# Reshaping a nanobody against a CPCC domain protein

The target is a cysteine-rich CPCC domain-containing protein from Bacillaceae: MNEKLFTCPCCGYKTLEERYNYETCLICKWMDDDIQEDFPDLKGGANEESLREAQKNFKEIGKCSKLLLHRESAPISQYEKDKDWKSLEQE

The starting binder is a 116-residue nanobody: QLQLVESGGGLVQAGGSMRLSCAASGSISDYLMGWHRQAPGKQRELVAAISPEGGAYDDSVKGRFTISRDNTKNTVYLQMNSLKVEDTAVYYCARHELGPSRARYWGQGTQVTVSS

Computed backbone of the complex, before any changes:
């Protein structure tokens, strides 16, 4: 099935089948919460961590949260990195 | 079924202040609550949100609007100061479900009109 995938705002890989439907990214385990994307320092949405914290966690440990380290990630090699995506640190 | 009722809207001159209230028929204490607005001919936009961890604001209203909650009254507030004509809209309160569901409960809205 050739479906277009959308970019996860936490890790920058195209893992999401829909946007803003609380879908869990297969790589970093971020839940796609539109409010936390709009307000990247907001904690306690669908994710306990803010988007800014989650991006730092992914960079350091490969997951959006230390609490999710036990969760198996899909192989990164199976997904496209969005060339236009920039982390909040890079903006 | 949760009901949300907004109140406090009306006509105000630019530079003025107004406080909106959103009364919920059930608990809000553990939920993400939001204020959204929709101006004529525009899409509904998130203005402010409050979680148990605190509040956040759209850049267009930072420093002018304050979201707060009183969990014992199941009520969310939006204090709006230094109002601009551009703030004219119908304001909606929402309770967002946490988790994989995108269920949101909406009020019917309250009109805010800022005259020059």

The target site combines helical D34, I35 and D38, strand residues Y22 and M31, and loop residues Y20, N21, D33, F39 and L42 through A46. Numbering is sequential along each chain and follows no antibody scheme.

Every structure and binding outcome here is a prediction, with no experimental measurement behind it. Each candidate modifies the template, meaning the best design so far. The starting nanobody has no reliably predicted pose.

## A56F, E97V and R104F

How do A56F, E97V and R104F alter the interaction? They are predicted to diminish it. They add hydrophobic bulk to CDR2 and remove two charges from CDR3, but neither design docks convincingly, so contacts cannot explain the result.

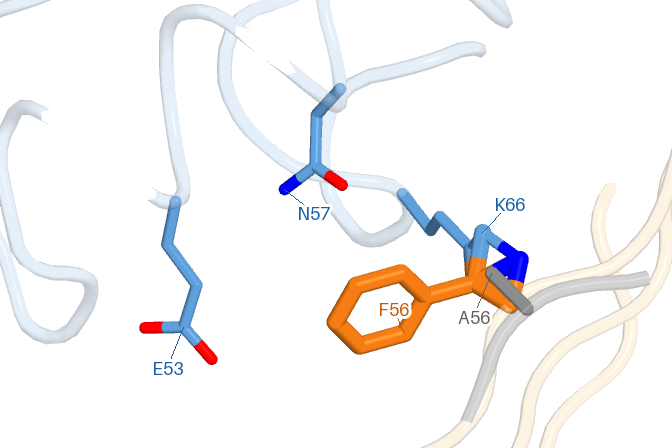
A56F near target E53, N57 and K66, with the old binder laid onto the new pose (old side chain gray, new orange, target blue). The close-ups each come from a single predicted structure, whose polar contacts are dashed; some don't hold up in repeat predictions, and the text doesn't count them.

## S51T and G54P

Does a candidate with S51T and G54P bind more tightly than the template? No, predicted binding is weaker. Branched threonine and rigid proline could restrict CDR2, though the pose remains too uncertain to tell.

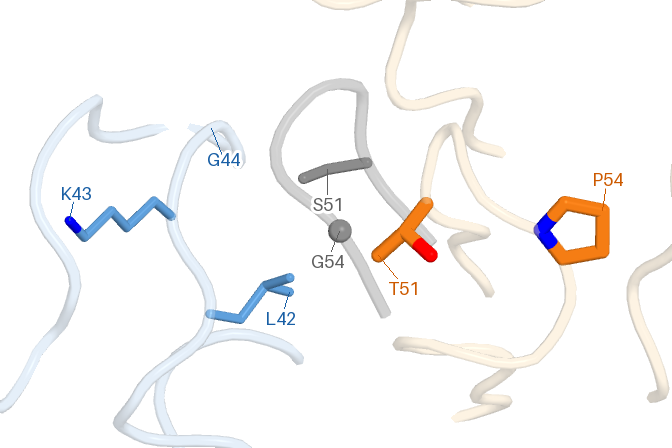
S51T and G54P with target L42, K43 and G44.

## H96Y and L98Y

Are H96Y and L98Y likely to harm binding? No, they are predicted to help greatly, and both enter the template.

A defined pose emerges. In CDR3, Y96 rests against target I35, while Y98 lies against target Y22, G45 and A46. Broad rings plausibly suit these hydrophobic side chains and the exposed backbone around glycine, but the two changes share the credit.

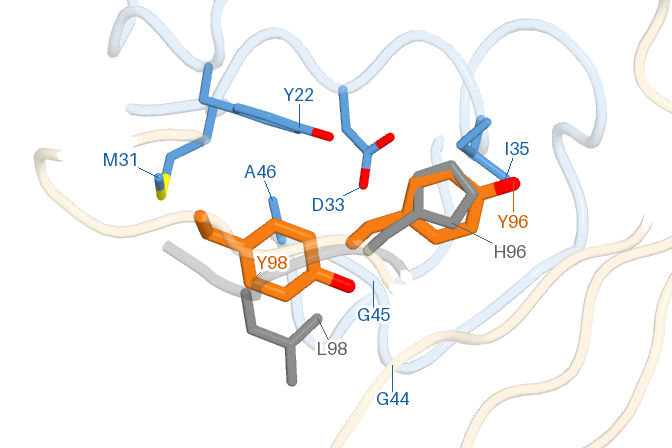
H96Y and L98Y with target Y22, I35, G45 and A46.

## S51T, A56G and R102P

Do S51T, A56G and R102P make the nanobody bind better? No, predicted binding stays about the same, so the template stands.

In CDR2, T51 keeps serine's hydrogen bond to the target's K43 backbone and adds contact with its L42, while G56 largely withdraws from target F39 and L42. In CDR3, P102 keeps target Y22 but lets go of N21. Elsewhere, binder Y98 gains a hydrogen bond and R104 loses one, so gains and losses may cancel.

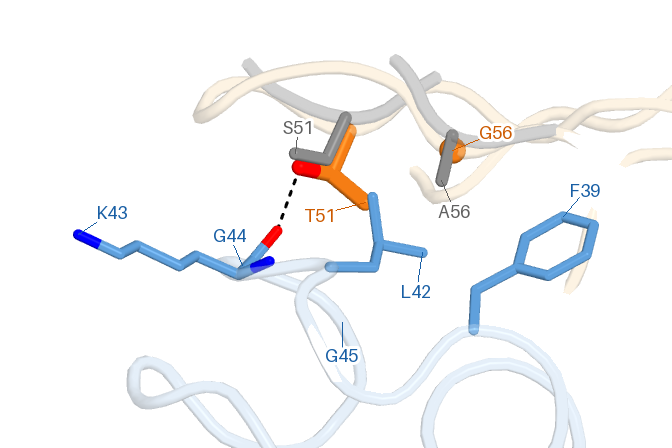
S51T and A56G with target F39, L42, K43 and G44.

## Y98F and R102N

Do Y98F and R102N compromise binding? No, modelled binding is about the same, and the template stays.

F98 covers the same target residues as tyrosine, suggesting that the ring matters more than its hydroxyl. N102 preserves arginine's hydrogen bond to the target's N21 backbone and adds one to that residue's side chain. A positive charge seems dispensable here.

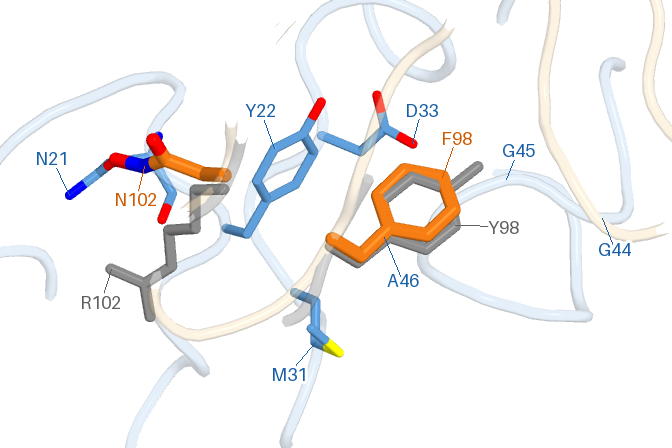
Y98F and R102N with target N21, Y22, G45 and A46.

## Y98M and R102Y

Can Y98M and R102Y be regarded as beneficial? No, they are predicted to be detrimental.

M98 still reaches target G45 and A46 but loses Y22, perhaps for want of a flat ring. Y102 touches target Y22 without arginine's hydrogen bond to N21, and binder R104 loses its bond to target Y22.

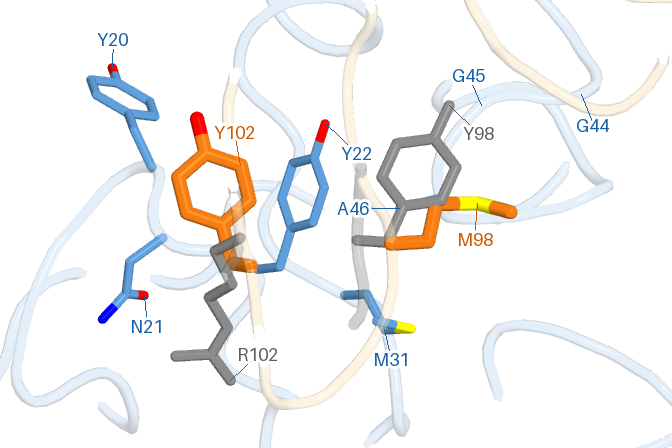
Y98M and R102Y with target N21, Y22, G45 and A46.

## A56G and R102P

How do A56G and R102P alone affect the interaction? They enhance it in the prediction, and both are carried forward.

Contacts do not explain this: G56 only grazes target F39 and L42, where alanine packed, and P102 retains target Y22 while giving up N21. More favorable loop shapes are one possibility. The same pair brought no gain alongside S51T, which suggests that threonine's extra methyl carries a cost.

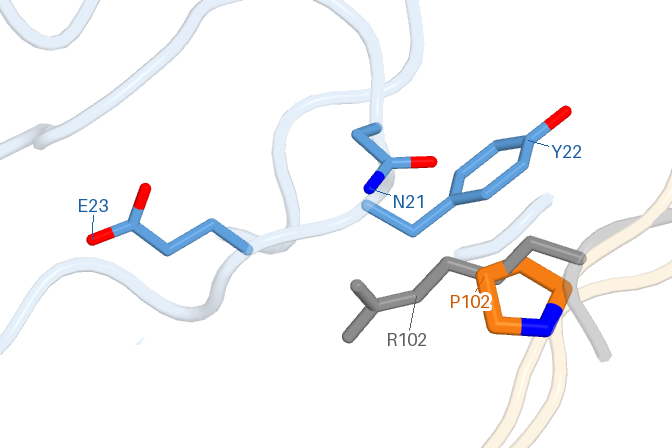
R102P with target N21, Y22 and E23.

## G56A and Y96H

Does reverting with G56A and Y96H tighten binding? No, predicted binding is far weaker.

A56 regains contact with target F39 and L42, and H96 still meets target I35, so no missing contact accounts for the drop. The smaller, more polar histidine may cover isoleucine less well than tyrosine, although its effect is not isolated.

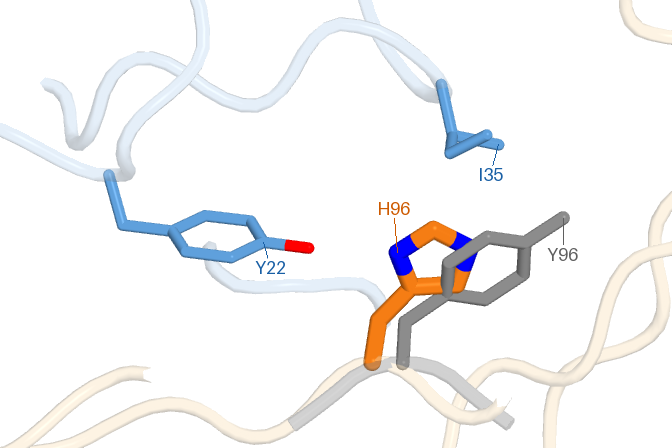
Y96H with target Y22 and I35.

## A49I and E53W

Are A49I and E53W likely to be harmful? Yes, the predicted harm is large, and the pose becomes uncertain.

In the template's CDR2, A49 sits against target F39, and E53 against target K43. Tryptophan removes a negative charge near the target's E48, but either enlarged side chain may be too bulky to fit.

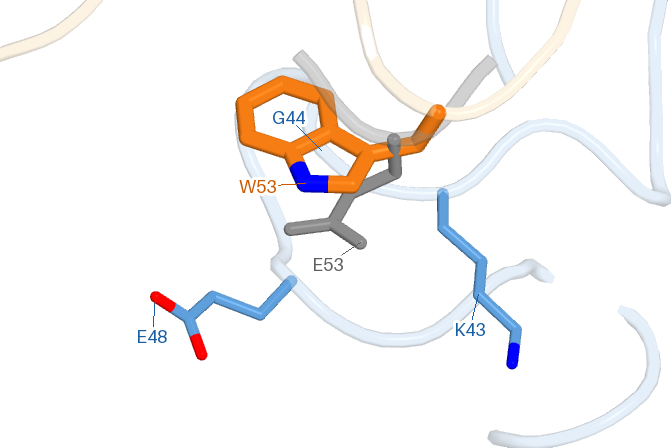
E53W with target K43, G44 and E48.

## G54A and D58Y

Do G54A and D58Y improve binding? No, this CDR2 candidate is predicted to bind worse.

Where aspartate only brushed target F39, Y58 contacts F39, D41 and L42 and hydrogen-bonds to the D41 backbone. However, A54 loses glycine's faint touch on target L42, and binder L32 and E53 part from target I35 and K43, respectively. The new contacts may come at the expense of more useful ones.

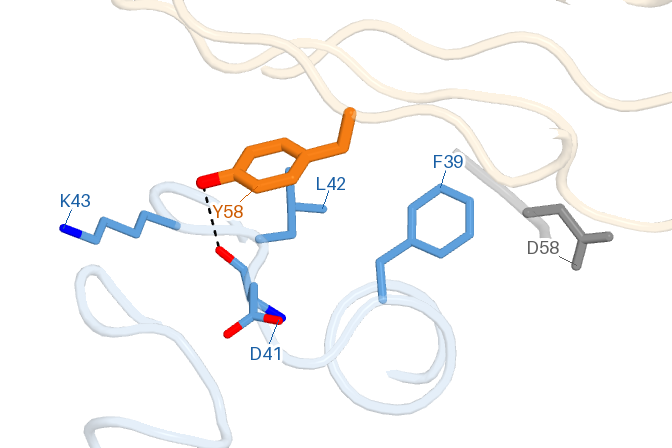
D58Y with target F39, D41 and L42, the old binder laid onto the new pose.

## L32K and E53W

Do L32K and E53W undermine binding? Yes, severely in the prediction, and no dependable pose remains.

The template's L32, in CDR1, nestles against target I35 and G45, a nonpolar setting where lysine's charge could be costly. E53W again puts a large ring at the position facing target K43, so either change could be responsible.

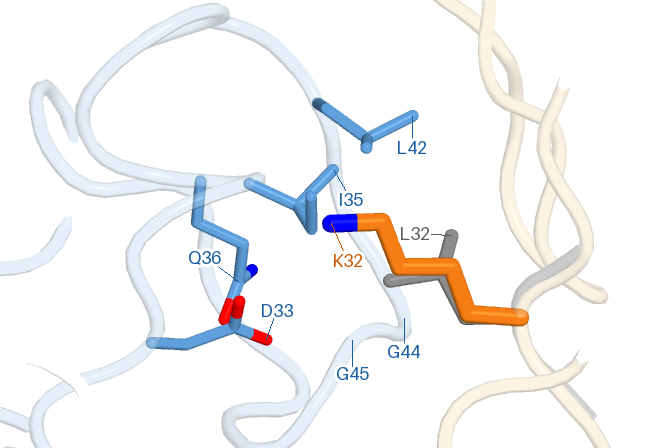
L32K laid onto the earlier pose, with target D33, I35, L42 and G45.

## L32N and Y57L

Do L32N and Y57L benefit engagement of the target? No, they are predicted to be highly detrimental, leaving the pose unresolved.

Asparagine puts a polar amide where leucine met target I35 and G45. Y57, in CDR2, only skimmed target F39, making position 32 the likelier cause, though the tyrosine might also support its own loop.

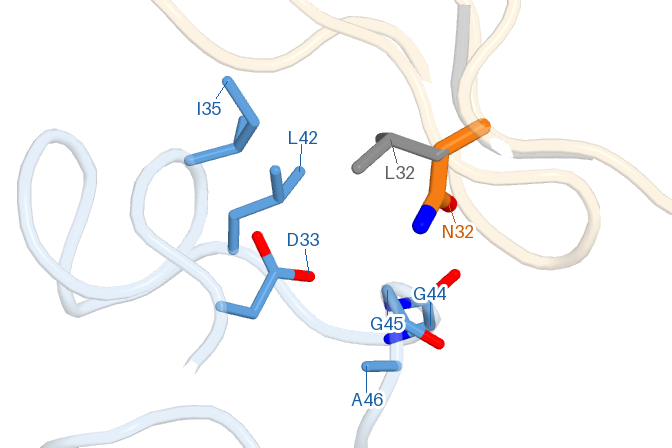
L32N laid onto the earlier pose, with target I35, L42 and G45.

## Y98K and P102F

What do Y98K and P102F do to the interaction? They diminish it in the model.

K98 makes only glancing contact with target Y22 and A46 and loses G45, consistent with a flexible, charged chain replacing a ring poorly. F102 touches target N21 as well as Y22, but binder R104 loses its hydrogen bond to that tyrosine.

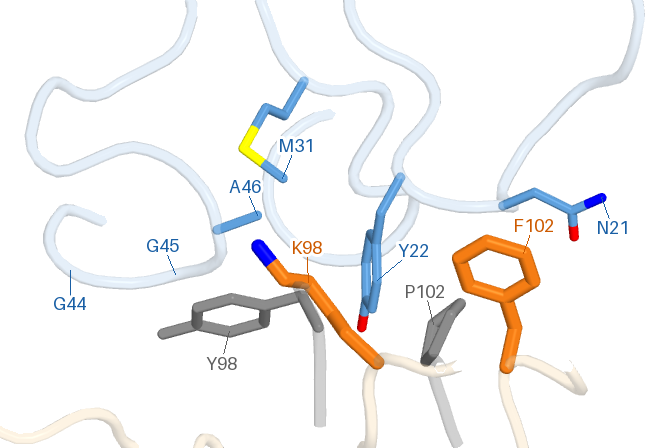
Y98K and P102F with target N21, Y22, G45 and A46.

## E53D, G55T and E97D

Does a candidate with E53D, G55T and E97D bind more tightly? Yes, it is predicted to, and it becomes the template.

The shorter D53 keeps target K43, adds G44 and no longer sits close to the target's E48, which may ease charge repulsion. T55 in CDR2 and D97 in CDR3 only graze target L42 and Y22, respectively, like their predecessors. Binder R104 loses its bond to target Y22. D53 offers the clearest explanation, but is not tested alone.

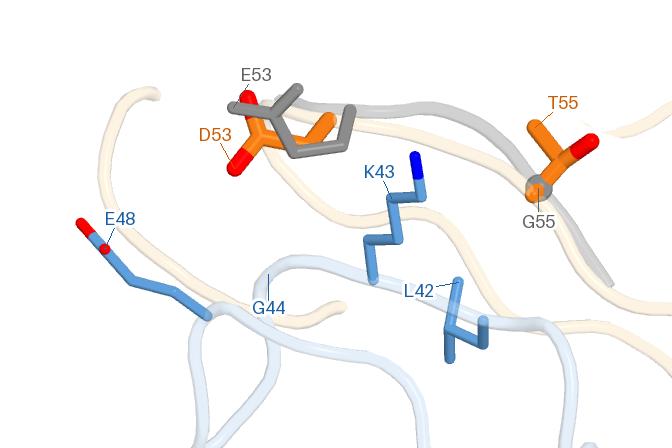
E53D and G55T with target L42, K43, G44 and E48.

## A49V and Y98M

Are A49V and Y98M likely to hurt? Yes, predicted binding falls sharply, with no trustworthy pose.

Methionine replaces a tyrosine that covered target Y22, G45 and A46 and hydrogen-bonded to the G45 backbone. An earlier Y98M candidate kept its pose, so branched valine crowding target F39, where alanine fitted, may add to the damage.

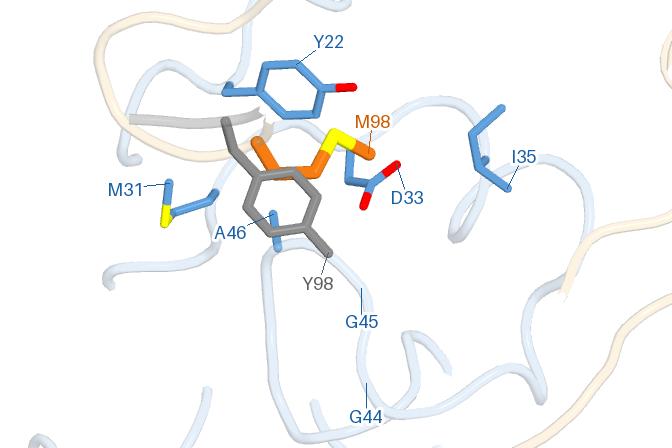
Y98M laid onto the earlier pose, with target Y22, G45 and A46.

## S101P and A103R

Do S101P and A103R make for better binding? Yes, predicted binding goes up, and both join the template.

Neither CDR3 position makes lasting contact with the target before or after. Between them, however, P102 now reaches target N21. The benefit may be indirect, with consecutive prolines steadying the loop or arginine complementing an acidic target from a distance.

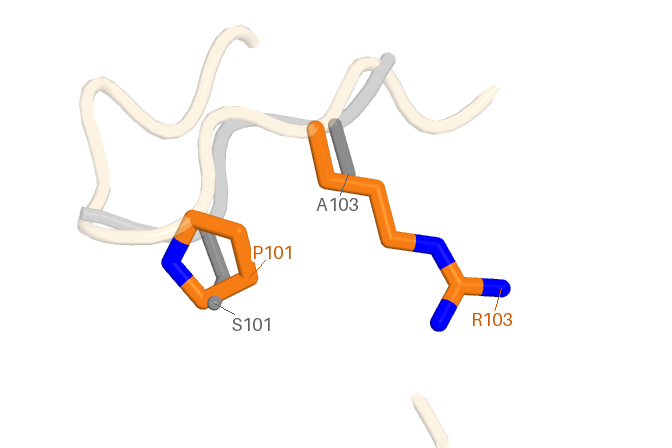
S101P and A103R, with no target residue close enough to draw.

## G54R and Y96I

Do G54R and Y96I compromise binding? Yes, the computed loss is large, and the nanobody can no longer be placed reliably.

Isoleucine removes the ring that met target I35. Arginine adds bulk and positive charge where glycine lightly touched target L42 and K43. Either could disrupt the fit.

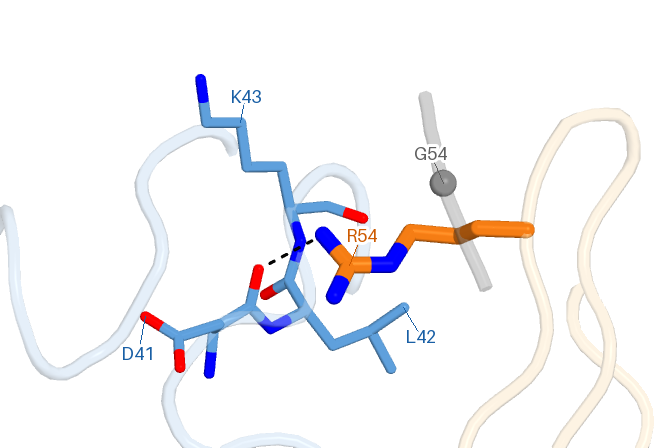
G54R with target D41, L42 and K43.

## P52N and Y57W

Can P52N and Y57W be counted as beneficial? No, they are predicted to be inconsequential and are not kept.

N52 loses proline's slight contact with target G44, and W57 skims target F39 as tyrosine did. Binder L32 gains contact with target L42, but both changed CDR2 positions appear peripheral.

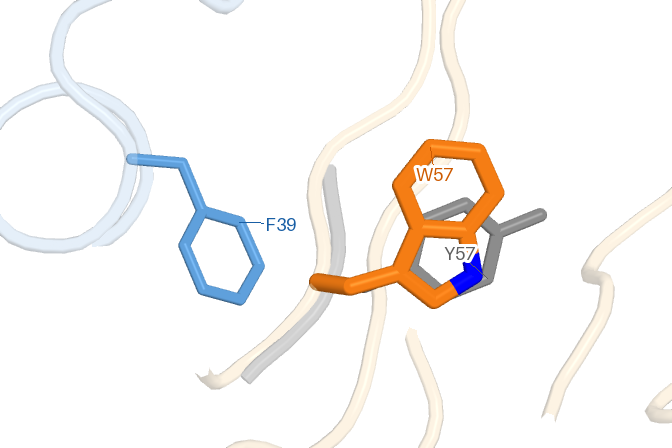
Y57W with target F39.

## The resulting design

The best design carries E53D, G55T, A56G, H96Y, E97D, L98Y, S101P, R102P and A103R. It has a confidently modelled interface and is predicted to bind far better than the starting nanobody.

Its sequence is: QLQLVESGGGLVQAGGSMRLSCAASGSISDYLMGWHRQAPGKQRELVAAISPDGTGYDDSVKGRFTISRDNTKNTVYLQMNSLKVEDTAVYYCARYDYGPPPRRYWGQGTQVTVSS

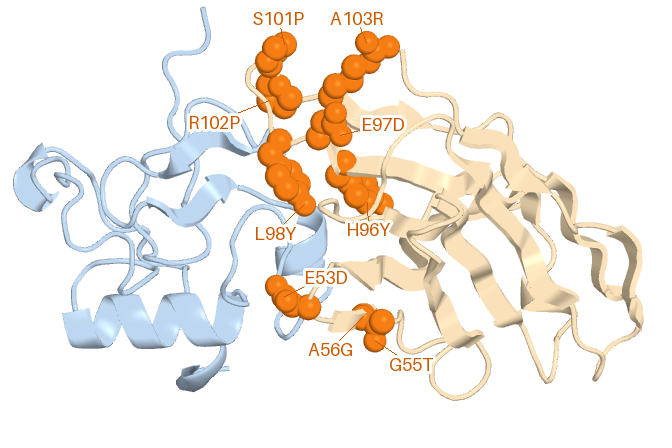
The final complex, with the target pale blue, the binder pale orange and side chains that differ from the start as orange spheres.

## What this target wants from a binder

The predictions favor two aromatic residues in CDR3: tyrosine at 96 against target I35, and tyrosine or phenylalanine at 98 across target Y22, G45 and A46. In the final model, Y98 also hydrogen-bonds to the backbone of the latter two. Nearby, P102 rests on target N21 and Y22, while R104 bonds to the target's Y20 backbone and forms a salt bridge with its D34.

Hydrophobic support comes from binder L32 on target I35, and from framework L46 on target I35, D38 and F39. In CDR2, compact residues are favored: A49 against target F39, S51 bonded to the target's K43 backbone, D53 beside target K43 and G44, and glycines at 54 and 56.

The predictions argue against larger residues at binder positions 49 and 54, tryptophan at 53, polar residues at 32, histidine or isoleucine at 96, and methionine or lysine at 98. These warnings are inferences from changes made in combination. Extra contact alone does not guarantee a predicted gain, and the favored designs pair well-placed rings with small residues where the fit appears tight.